# Reading a nanobody interface on FliL

The target is FliL, a flagellar protein from Alteromonadaceae; the sequence used may represent just one domain. The site spans a set of strands, a loop and a neighboring helical surface.

Target sequence: MLSKKWRWIGLICLMMSGQNAMGAYAYYGLEPDIVTNYLSESSKNLGYVRVTVELMLEDANHLETAEHHAPLLRATTIDIFGRQPEEKVKSLTGREEIRQDVLRTLRELMQQETGSPLVKDVIFTKYLYQG

Starting nanobody, 122 residues: QVQLVESGGGLVQAGGSLRLSCAASGRTSILIDMGWFRQAPGKERDIVAAIFFENERTYYADSVKGRFTISRDNAKNTVYLQMNSLKPEDTAVYYCNAKYLDTVNSELKDSWGQGTQVTVSS

The two are predicted to dock like this:
């Protein structure tokens, strides 16, 4: 019934009482990978970063809503990366700051568009530099 | 695998205009950006302008801002560089470049055109 995206859902089996229901969270990938460019200060060329972004949704029932808004979620994420300076994109501290900014921004956006923040967490499962 | 076909160079008087075009073709690849670099005799190849395909964000070298405009035909994988108010300092070989994701091996790659001469006379 659902597309191939169900095969990539990370299953977290929580056997603890008082926790979220077993398998309550779901994951939605912003495919294809986000690739953005920046001007390298030391060369007169473009540098590139390639990021695989997974969204952890607060509830599996949100998958259809996330899929419906995926172009907006993706475009917003790309815009955030495109505003970052090279040094921030390339540092571990900067990467975490960007991740938090993406999370905050996507939650605010979904609250405005749907009435629910939808996104519990943002995960960078691949983060590669080239250039 | 992305192949680039350039056109539009030539000889022009200072203050004149030229329009370069570059068409990209190829098999299963996702284009990331396209743009133009130039190389004058005895100098390094430098970026002139680029356009990011997903959101059409543009970049221009400081030396060409306000004079050059990069644009894209969305129905074709073709970019254009409109060069206005040309100066002798713009004389160079202009190369089209495309950065793409090769979906077969998941690698970022680039392709270059053969270059087209732009000569601006005084």
């Amino acid at each position: 019934m659902l597309s191939k995206k169900w095969r990539w859902i990370g299953l977290i089996c929580l056997m603890m009482s008082g926790q979220n229901a077993m398998g309550a969270y779901a994951y939605y990938g912003l495919e294809p990978d986000i690739v953005t460019n920046y001007l390298s200060e030391s060369s007169k060329n473009l540098g590139y970063v390639r990021v695989t972004v997974e969204l952890m949704l607060e509830d599996a029932n949100h998958l259809e809503t996330a899929e419906h808004h995926a172009p907006l979620l993706r475009a917003t994420t790309i815009d955030i990366f495109g505003r970052q300076p090279e040094e921030k994109v390339k540092s571990l501290t900067g990467r975490e700051e960007i991740r938090q900014d993406v999370l905050r921004t996507l939650r605010e956006l979904m609250q405005q568009e749907t009435g629910s923040p939808l996104v519990k967490d943002v995960i960078f499962t691949k983060y590669l530099y080239q250039g | 695998q992305v192949q680039l076909v350039e056109s539009g160079g030539g000889l022009v008087q200072a203050g004149g205009s030229l329009r370069l075009s570059c068409a990209a073709s190829g098999r299963t690849s996702i284009l990331i950006d396209m743009g133009w670099f130039r190389q004058a005799p005895g100098k390094e190849r430098d970026i002139v302008a680029a356009i990011f395909f997903e959101n059409e964000r543009t970049y221009y070298a400081d030396s060409v801002k306000g004079r050059f405009t990069i644009s894209r035909d969305n129905a074709k994988n073709t970019v254009y560089l409109q060069m206005n108010s040309l100066k002798p300092e713009d004389t160079a070989v202009y190369y089209c470049n495309a950065k793409y994701l090769d979906t077969v091996n998941s690698e970022l790659k680039d392709s270059w055109g053969q270059g087209t001469q732009v000569t601006v006379s005084s």

Numbering is sequential along each chain, with no antibody scheme. All structures and binding outcomes here are computed, not measured. Each step makes changes to the nanobody and is compared with the parent, the best design up to that point.

## 1. Positions 33 and 106

What does Asp33→Ser/Ser106→Asp, in CDR1 and CDR3, do?

The modelled interface improves, and this design becomes the parent. Asp106 keeps serine's backbone hydrogen bond to target Arg50 and adds salt bridges with that arginine and target Lys126. Ser33 still hydrogen-bonds to target Tyr48, but gives up aspartate's packing there and its bond to target Asn37. Placing an acid beside basic residues plausibly helps, though neither change is tested alone.

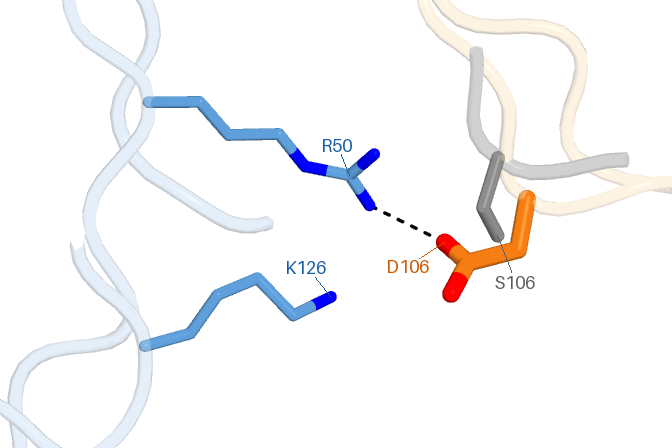
Ser106→Asp beside target Arg50 and Lys126, with the old side chain gray, the new one orange and target residues blue. Dashes in these pictures mark polar contacts in a single prediction; some don't hold up in repeat predictions, and the text doesn't count them.

## 2. Positions 54 and 108

How does Glu54→Gln/Leu108→Phe, in CDR2 and CDR3, fare?

It comes out far behind in the prediction, with no reliable binding pose. In the parent, Glu54 forms a salt bridge with target Arg74 and rests on target Ile78, while Leu108 packs against target Val35. Glutamine removes the charge and phenylalanine adds bulk; either could be responsible.

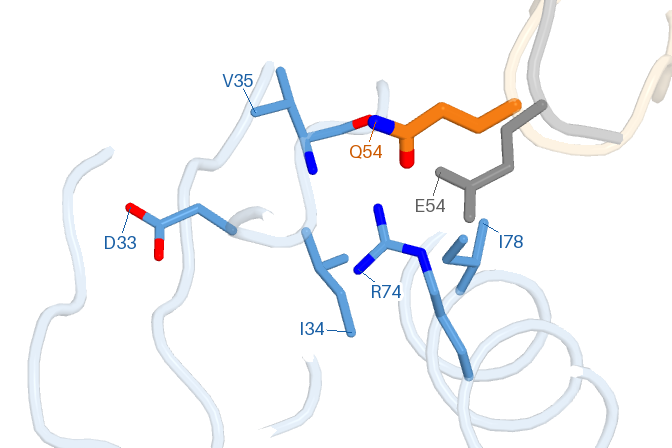
Glu54→Gln with target Val35, Arg74 and Ile78.

## 3. Positions 55, 57 and 108

What follows from Asn55→Asp/Arg57→Leu/Leu108→Ala, across CDR2 and CDR3?

The calculation strongly disfavors it and cannot place the binder with confidence. The parent's Asn55 and Arg57 only graze the target near Ile78. The changes make this region more negative beside target Asp79, which may be unfavorable, while alanine probably falls short of target Val35, which Leu108 covers.

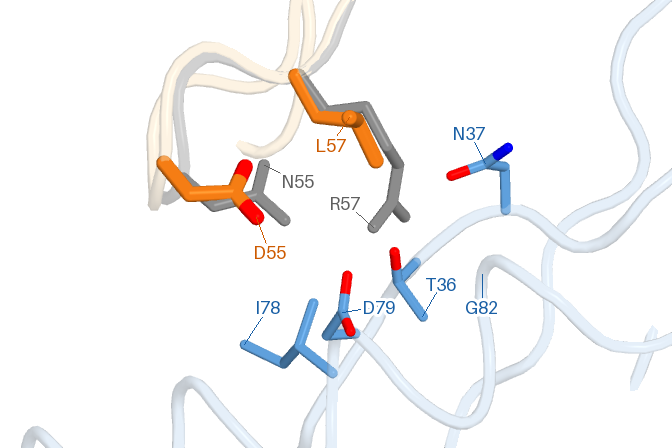
Arg57→Leu and Asn55→Asp laid onto the parent's pose, near target Asn37, Ile78 and Asp79.

## 4. Positions 52, 56 and 99

What happens with Phe52→Leu/Glu56→Gly in CDR2, together with Lys99→Leu in CDR3?

The design comes out far ahead in the prediction and becomes the parent. Phe52 lies against target Thr36, Asn37, Leu46 and Tyr48, whereas Leu52 keeps only Thr36. Leu99 packs on target Tyr48 as lysine does, without lysine's hydrogen bond to target Gln130. Position 56 makes no steady contact either way.

The pose shifts. Binder Ile47 and Ala50 gain packing on target Leu39 and Leu46, respectively. Binder Ser33 switches its hydrogen bond from target Tyr48 to Asn37, and binder Asp106 loses target Lys126. A smaller residue at 52 may let the surfaces settle together, but the credit belongs to the combination.

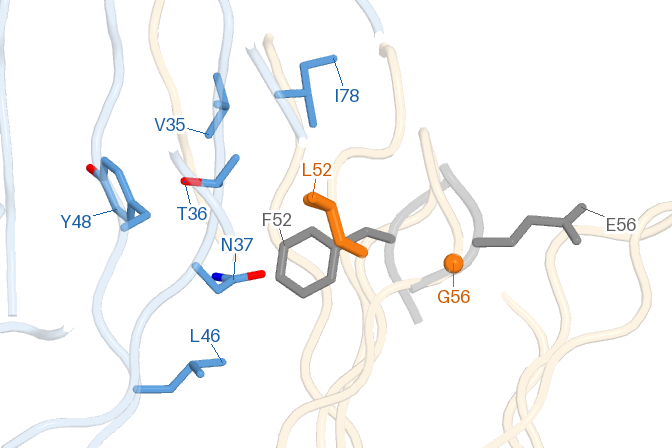
Phe52→Leu and Glu56→Gly with target Thr36, Asn37, Leu46 and Tyr48.

## 5. Positions 52 and 54

What is the effect of Leu52→Ile/Glu54→Gln, both in CDR2?

The modelled interface deteriorates sharply, leaving no dependable pose. Isoleucine branches closer to the backbone and may fit target Thr36 less well than leucine. Glutamine again removes the charge that pairs with target Arg74; its presence in step 2 as well makes it a suspect.

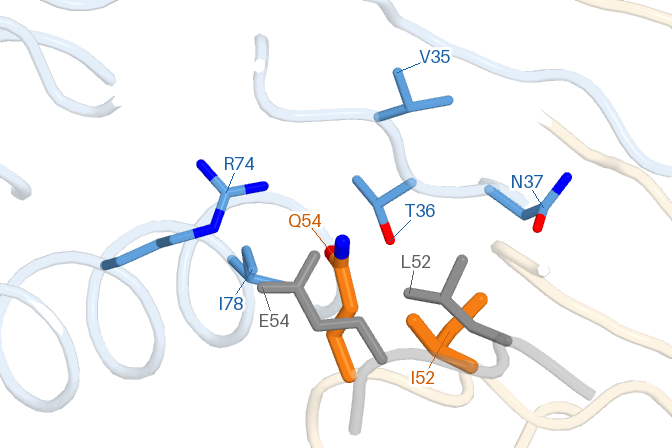
Glu54→Gln and Leu52→Ile with target Thr36, Arg74 and Ile78.

## 6. Positions 33, 59 and 106

How does Ser33→Tyr/Tyr59→Gly/Asp106→Val, spanning all three CDRs, compare?

It is heavily disfavored by the calculation, and its placement is uncertain. The parent's Tyr59 hydrogen-bonds to the backbone of target Asn37 and packs against target Asn37, Leu39 and Leu46; glycine has no side chain to do this. Valine cannot form a salt bridge with target Arg50, and a ring at 33 may crowd target Asn37.

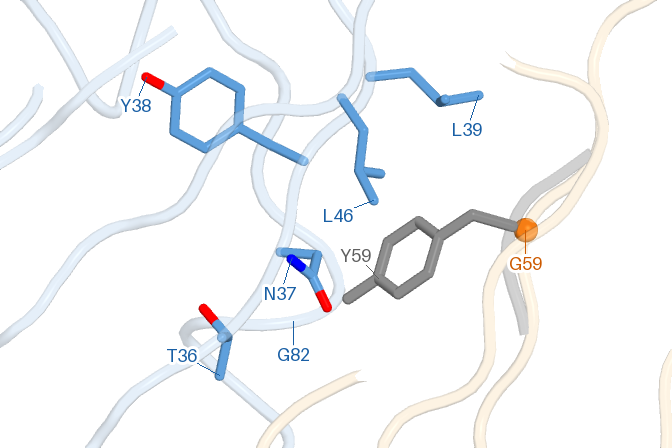
Tyr59→Gly laid onto the parent's pose, near target Asn37, Leu39 and Leu46.

## 7. Positions 33 and 101

Where does Ser33→Glu/Leu101→Ile, in CDR1 and CDR3, leave the design?

It falls far behind in the prediction, without a trustworthy pose. The parent's Leu101 only brushes target Arg50, whereas Ser33 hydrogen-bonds to target Asn37. Glutamate may be too long for that spot. Charge alone is a weaker explanation, since the starting design accommodates aspartate there.

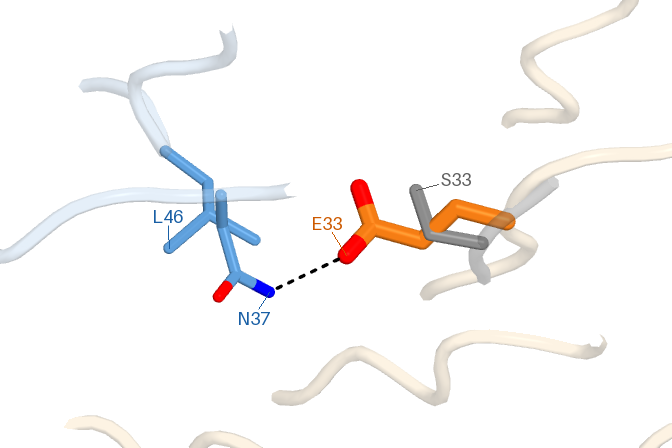
Ser33→Glu with target Asn37 and Leu46.

## 8. Positions 32, 55 and 99

What comes of Ile32→Leu/Asn55→Lys/Leu99→Ile, one change in each CDR?

The modelled interface deteriorates greatly, and no convincing pose emerges. In the parent, Ile32 meets target Val35 and Leu99 meets target Tyr48. These swaps preserve hydrophobicity but move the branch point, so shape may matter. Lys55 also brings positive charge toward a target helix bearing arginines, which confounds that reading.

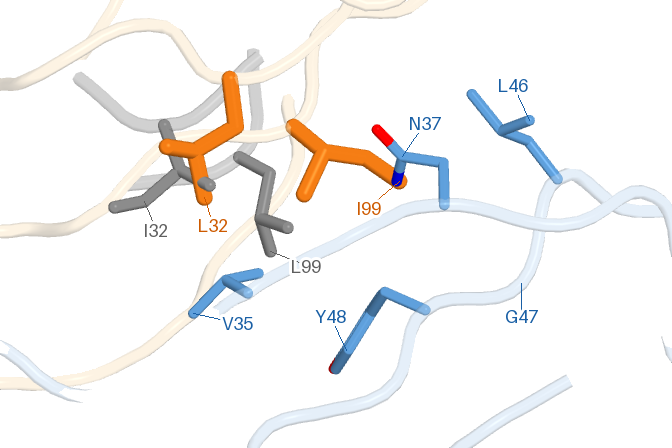
Leu99→Ile and Ile32→Leu with target Val35 and Tyr48.

## 9. Positions 33, 59 and 108

How is Ser33→Gly/Tyr59→Met/Leu108→Phe, again across the CDRs, judged?

The calculation disfavors it by a wide margin and gives no firm placement. Glycine and methionine lack the hydroxyls with which Ser33 and Tyr59 can hydrogen-bond to target Asn37. The parent's Leu108 now nestles against target Val35, Tyr48 and Arg50, where a rigid ring may fit poorly.

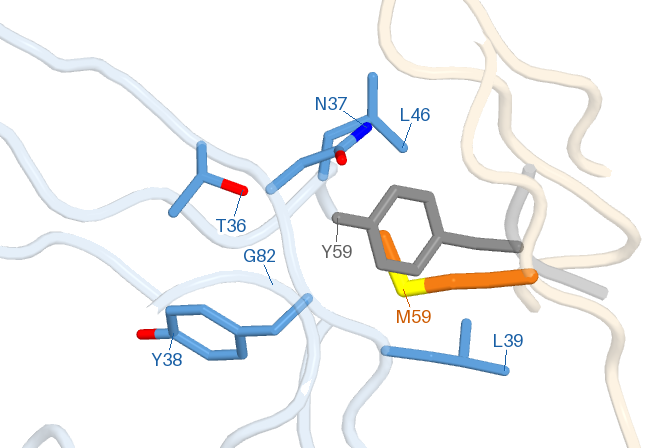
Tyr59→Met with target Asn37, Leu39 and Leu46.

## 10. Positions 55 and 108

What does Asn55→Asp/Leu108→Lys, in CDR2 and CDR3, produce?

This pair comes out far behind in the prediction, with the pose unresolved. Lysine puts a positive charge on a largely nonpolar patch beside target Arg50, a plausible mismatch. Asn55 hardly reaches target Ile78, but aspartate there could be repelled by target Asp79.

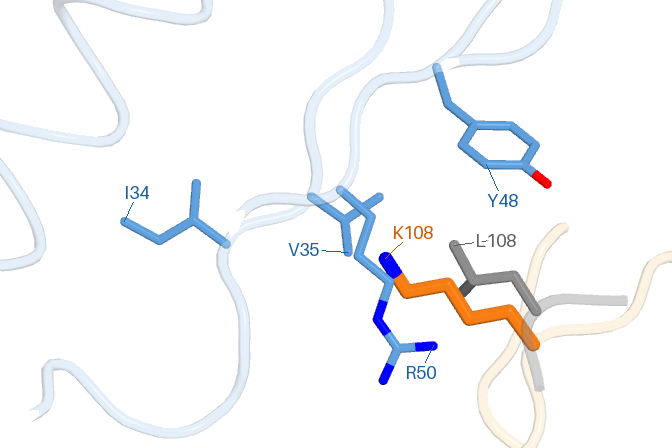
Leu108→Lys laid onto the parent's pose, near target Val35, Tyr48 and Arg50.

## 11. Positions 54 and 59

What happens to the design with Glu54→Tyr/Tyr59→Lys in CDR2?

Its modelled interface deteriorates severely, and no pose is credible. Tyrosine at 54 cannot supply the charge that complements target Arg74. Lysine at 59 replaces a broad ring with a flexible, charged chain, probably a poor partner for target Leu39 and Leu46.

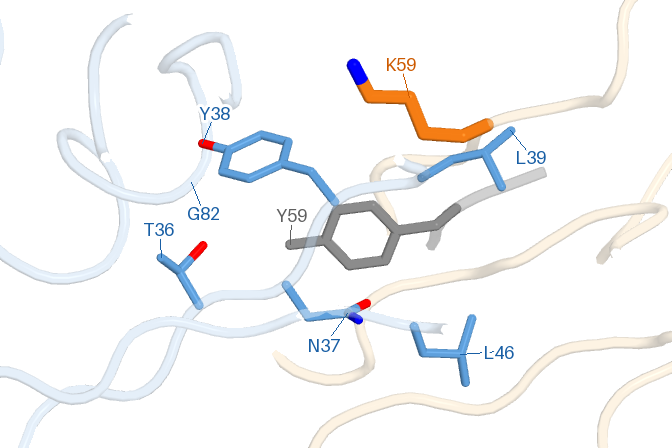
Tyr59→Lys with target Asn37, Leu39 and Leu46.

## 12. Positions 54 and 57

How does Glu54→Arg/Arg57→Asn, also in CDR2, perform?

It is strongly disfavored by the calculation, which finds no reliable arrangement. The parent pairs Glu54 with target Arg74 and Arg57 with target Asp79. Arg54 would face a like charge and Asn57 is neutral, so lost charge complementarity along the helix is a likely cause.

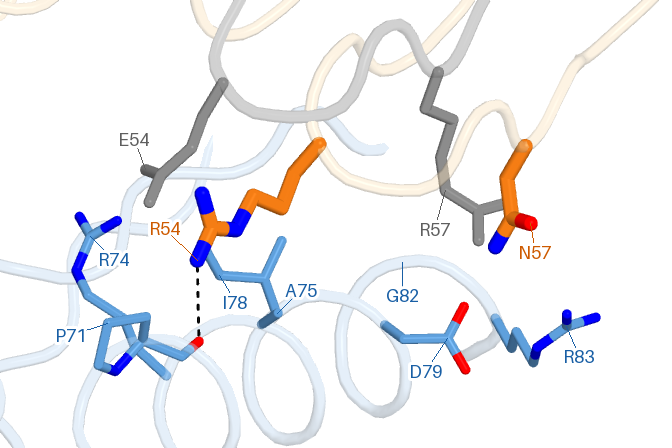
Glu54→Arg and Arg57→Asn with target Arg74, Ile78, Asp79 and Arg83.

## 13. Positions 31 and 110

What is the result of Leu31→Val/Asp110→Glu, in CDR1 and CDR3?

The design is favored by the calculation and becomes the parent. Neither position touches the target steadily, before or after. Elsewhere, the binder's framework Phe37 gains packing against target Leu46. An indirect effect on loop shape is possible, but the contacts do not establish why the design gains.

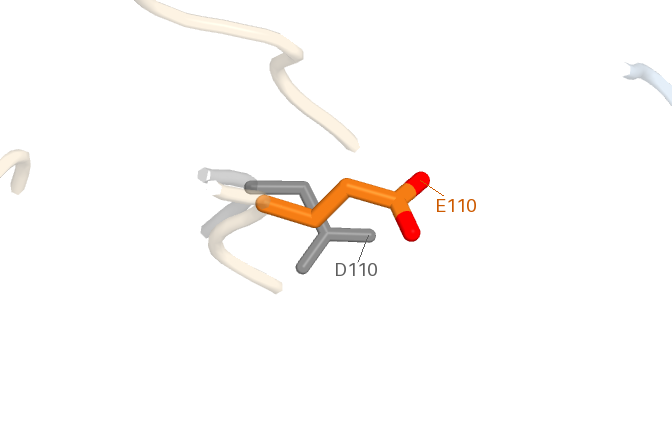
Asp110→Glu, with no target residue close enough to be drawn.

## 14. Positions 52 and 55

What does Leu52→Tyr/Asn55→Met do in CDR2?

It comes out far behind in the prediction. Locally, contacts grow: Tyr52 keeps target Thr36 and adds packing and a backbone hydrogen bond at target Val35, while Met55 settles against target Ala75 and Ile78. However, the binder's framework Ile47 loses its backbone hydrogen bond with target Lys44 and its packing on target Leu39 and Asn45. Extra bulk in CDR2 may lever the framework away.

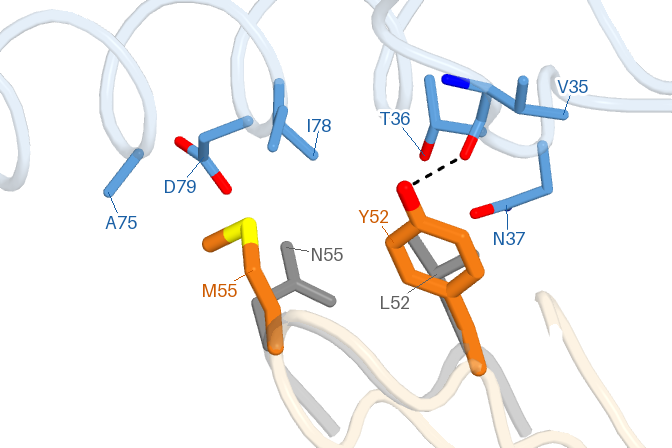
Leu52→Tyr and Asn55→Met with target Val35, Thr36, Ala75 and Ile78.

## 15. Positions 50 and 108

How does Ala50→Phe/Leu108→Gln, in CDR2 and CDR3, turn out?

The modelled interface deteriorates markedly. Phe50 keeps alanine's contact with target Leu46 and reaches target Asn37, while Gln108 touches the same residues as leucine, though with a more polar side chain. Binder Ile47 again loses its backbone bond to target Lys44, along with packing on target Lys44 and Asn45. As in step 14, added bulk may displace the framework.

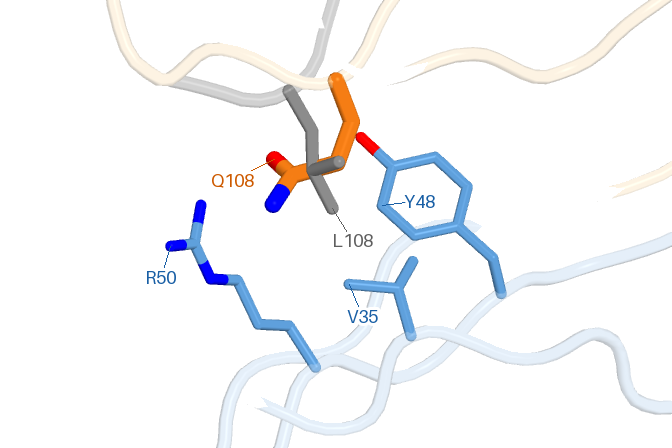
Leu108→Gln with target Val35, Tyr48 and Arg50.

## 16. Positions 33 and 101

What follows from Ser33→Ala/Leu101→Gln, in CDR1 and CDR3?

The calculation strongly disfavors it, and the binder has no well-defined position. Alanine lacks the hydroxyl that bonds to target Asn37, suggesting that small size is not enough at 33. Leu101 has only a glancing contact with target Arg50, but could matter for loop shape.

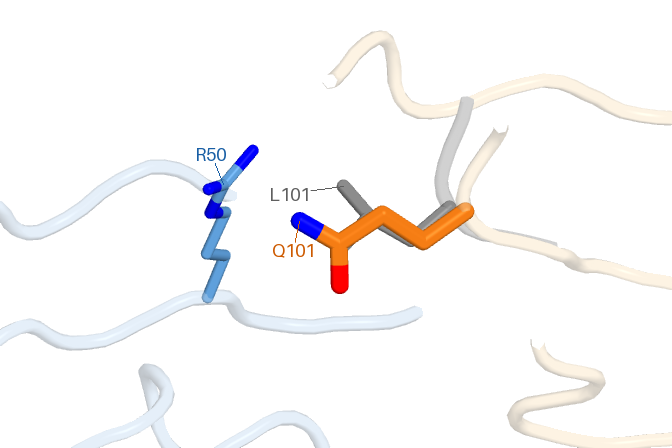
Leu101→Gln laid onto the parent's pose, near target Arg50.

## What this target wants from a binder

The best design is that of step 13, which carries the changes from steps 1, 4 and 13. It comes out far ahead of the start in the prediction, with a confidently modelled interface.

Final sequence: QVQLVESGGGLVQAGGSLRLSCAASGRTSIVISMGWFRQAPGKERDIVAAILFENGRTYYADSVKGRFTISRDNAKNTVYLQMNSLKPEDTAVYYCNALYLDTVNDELKESWGQGTQVTVSS

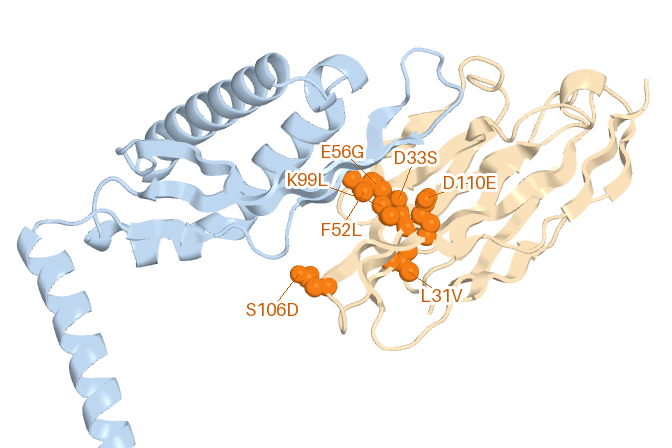
The final complex, with the target pale blue, the binder pale orange and side chains that differ from the start as orange spheres.

Because changes always come in groups, individual preferences are inferences. On the target's strands, the predictions favor aliphatic side chains: binder Ile32 on Val35, Leu52 on Thr36, Leu99 on Tyr48, and Leu108 across Val35, Tyr48 and Arg50. Target Asn37 appears to want a small hydrogen-bonding residue at binder position 33 and a tyrosine at 59, whose ring also covers target Leu39 and Leu46.

The predictions also favor complementary charges: binder Glu54 with target Arg74, binder Arg57 with target Asp79 (despite the nearby target Arg83), and binder Asp106 with target Arg50. In the framework, binder Asp46 forms a salt bridge with target Lys44, and binder Ile47 bonds to that lysine's backbone.

Designs that remove the charges at 54, 57 or 106, or replace Ser33, Tyr59 or Leu108, are all disfavored in the combinations tried. So are those that add bulk at 50 or 52, where new local contacts come with a looser modelled framework hold on the target's Lys44 loop.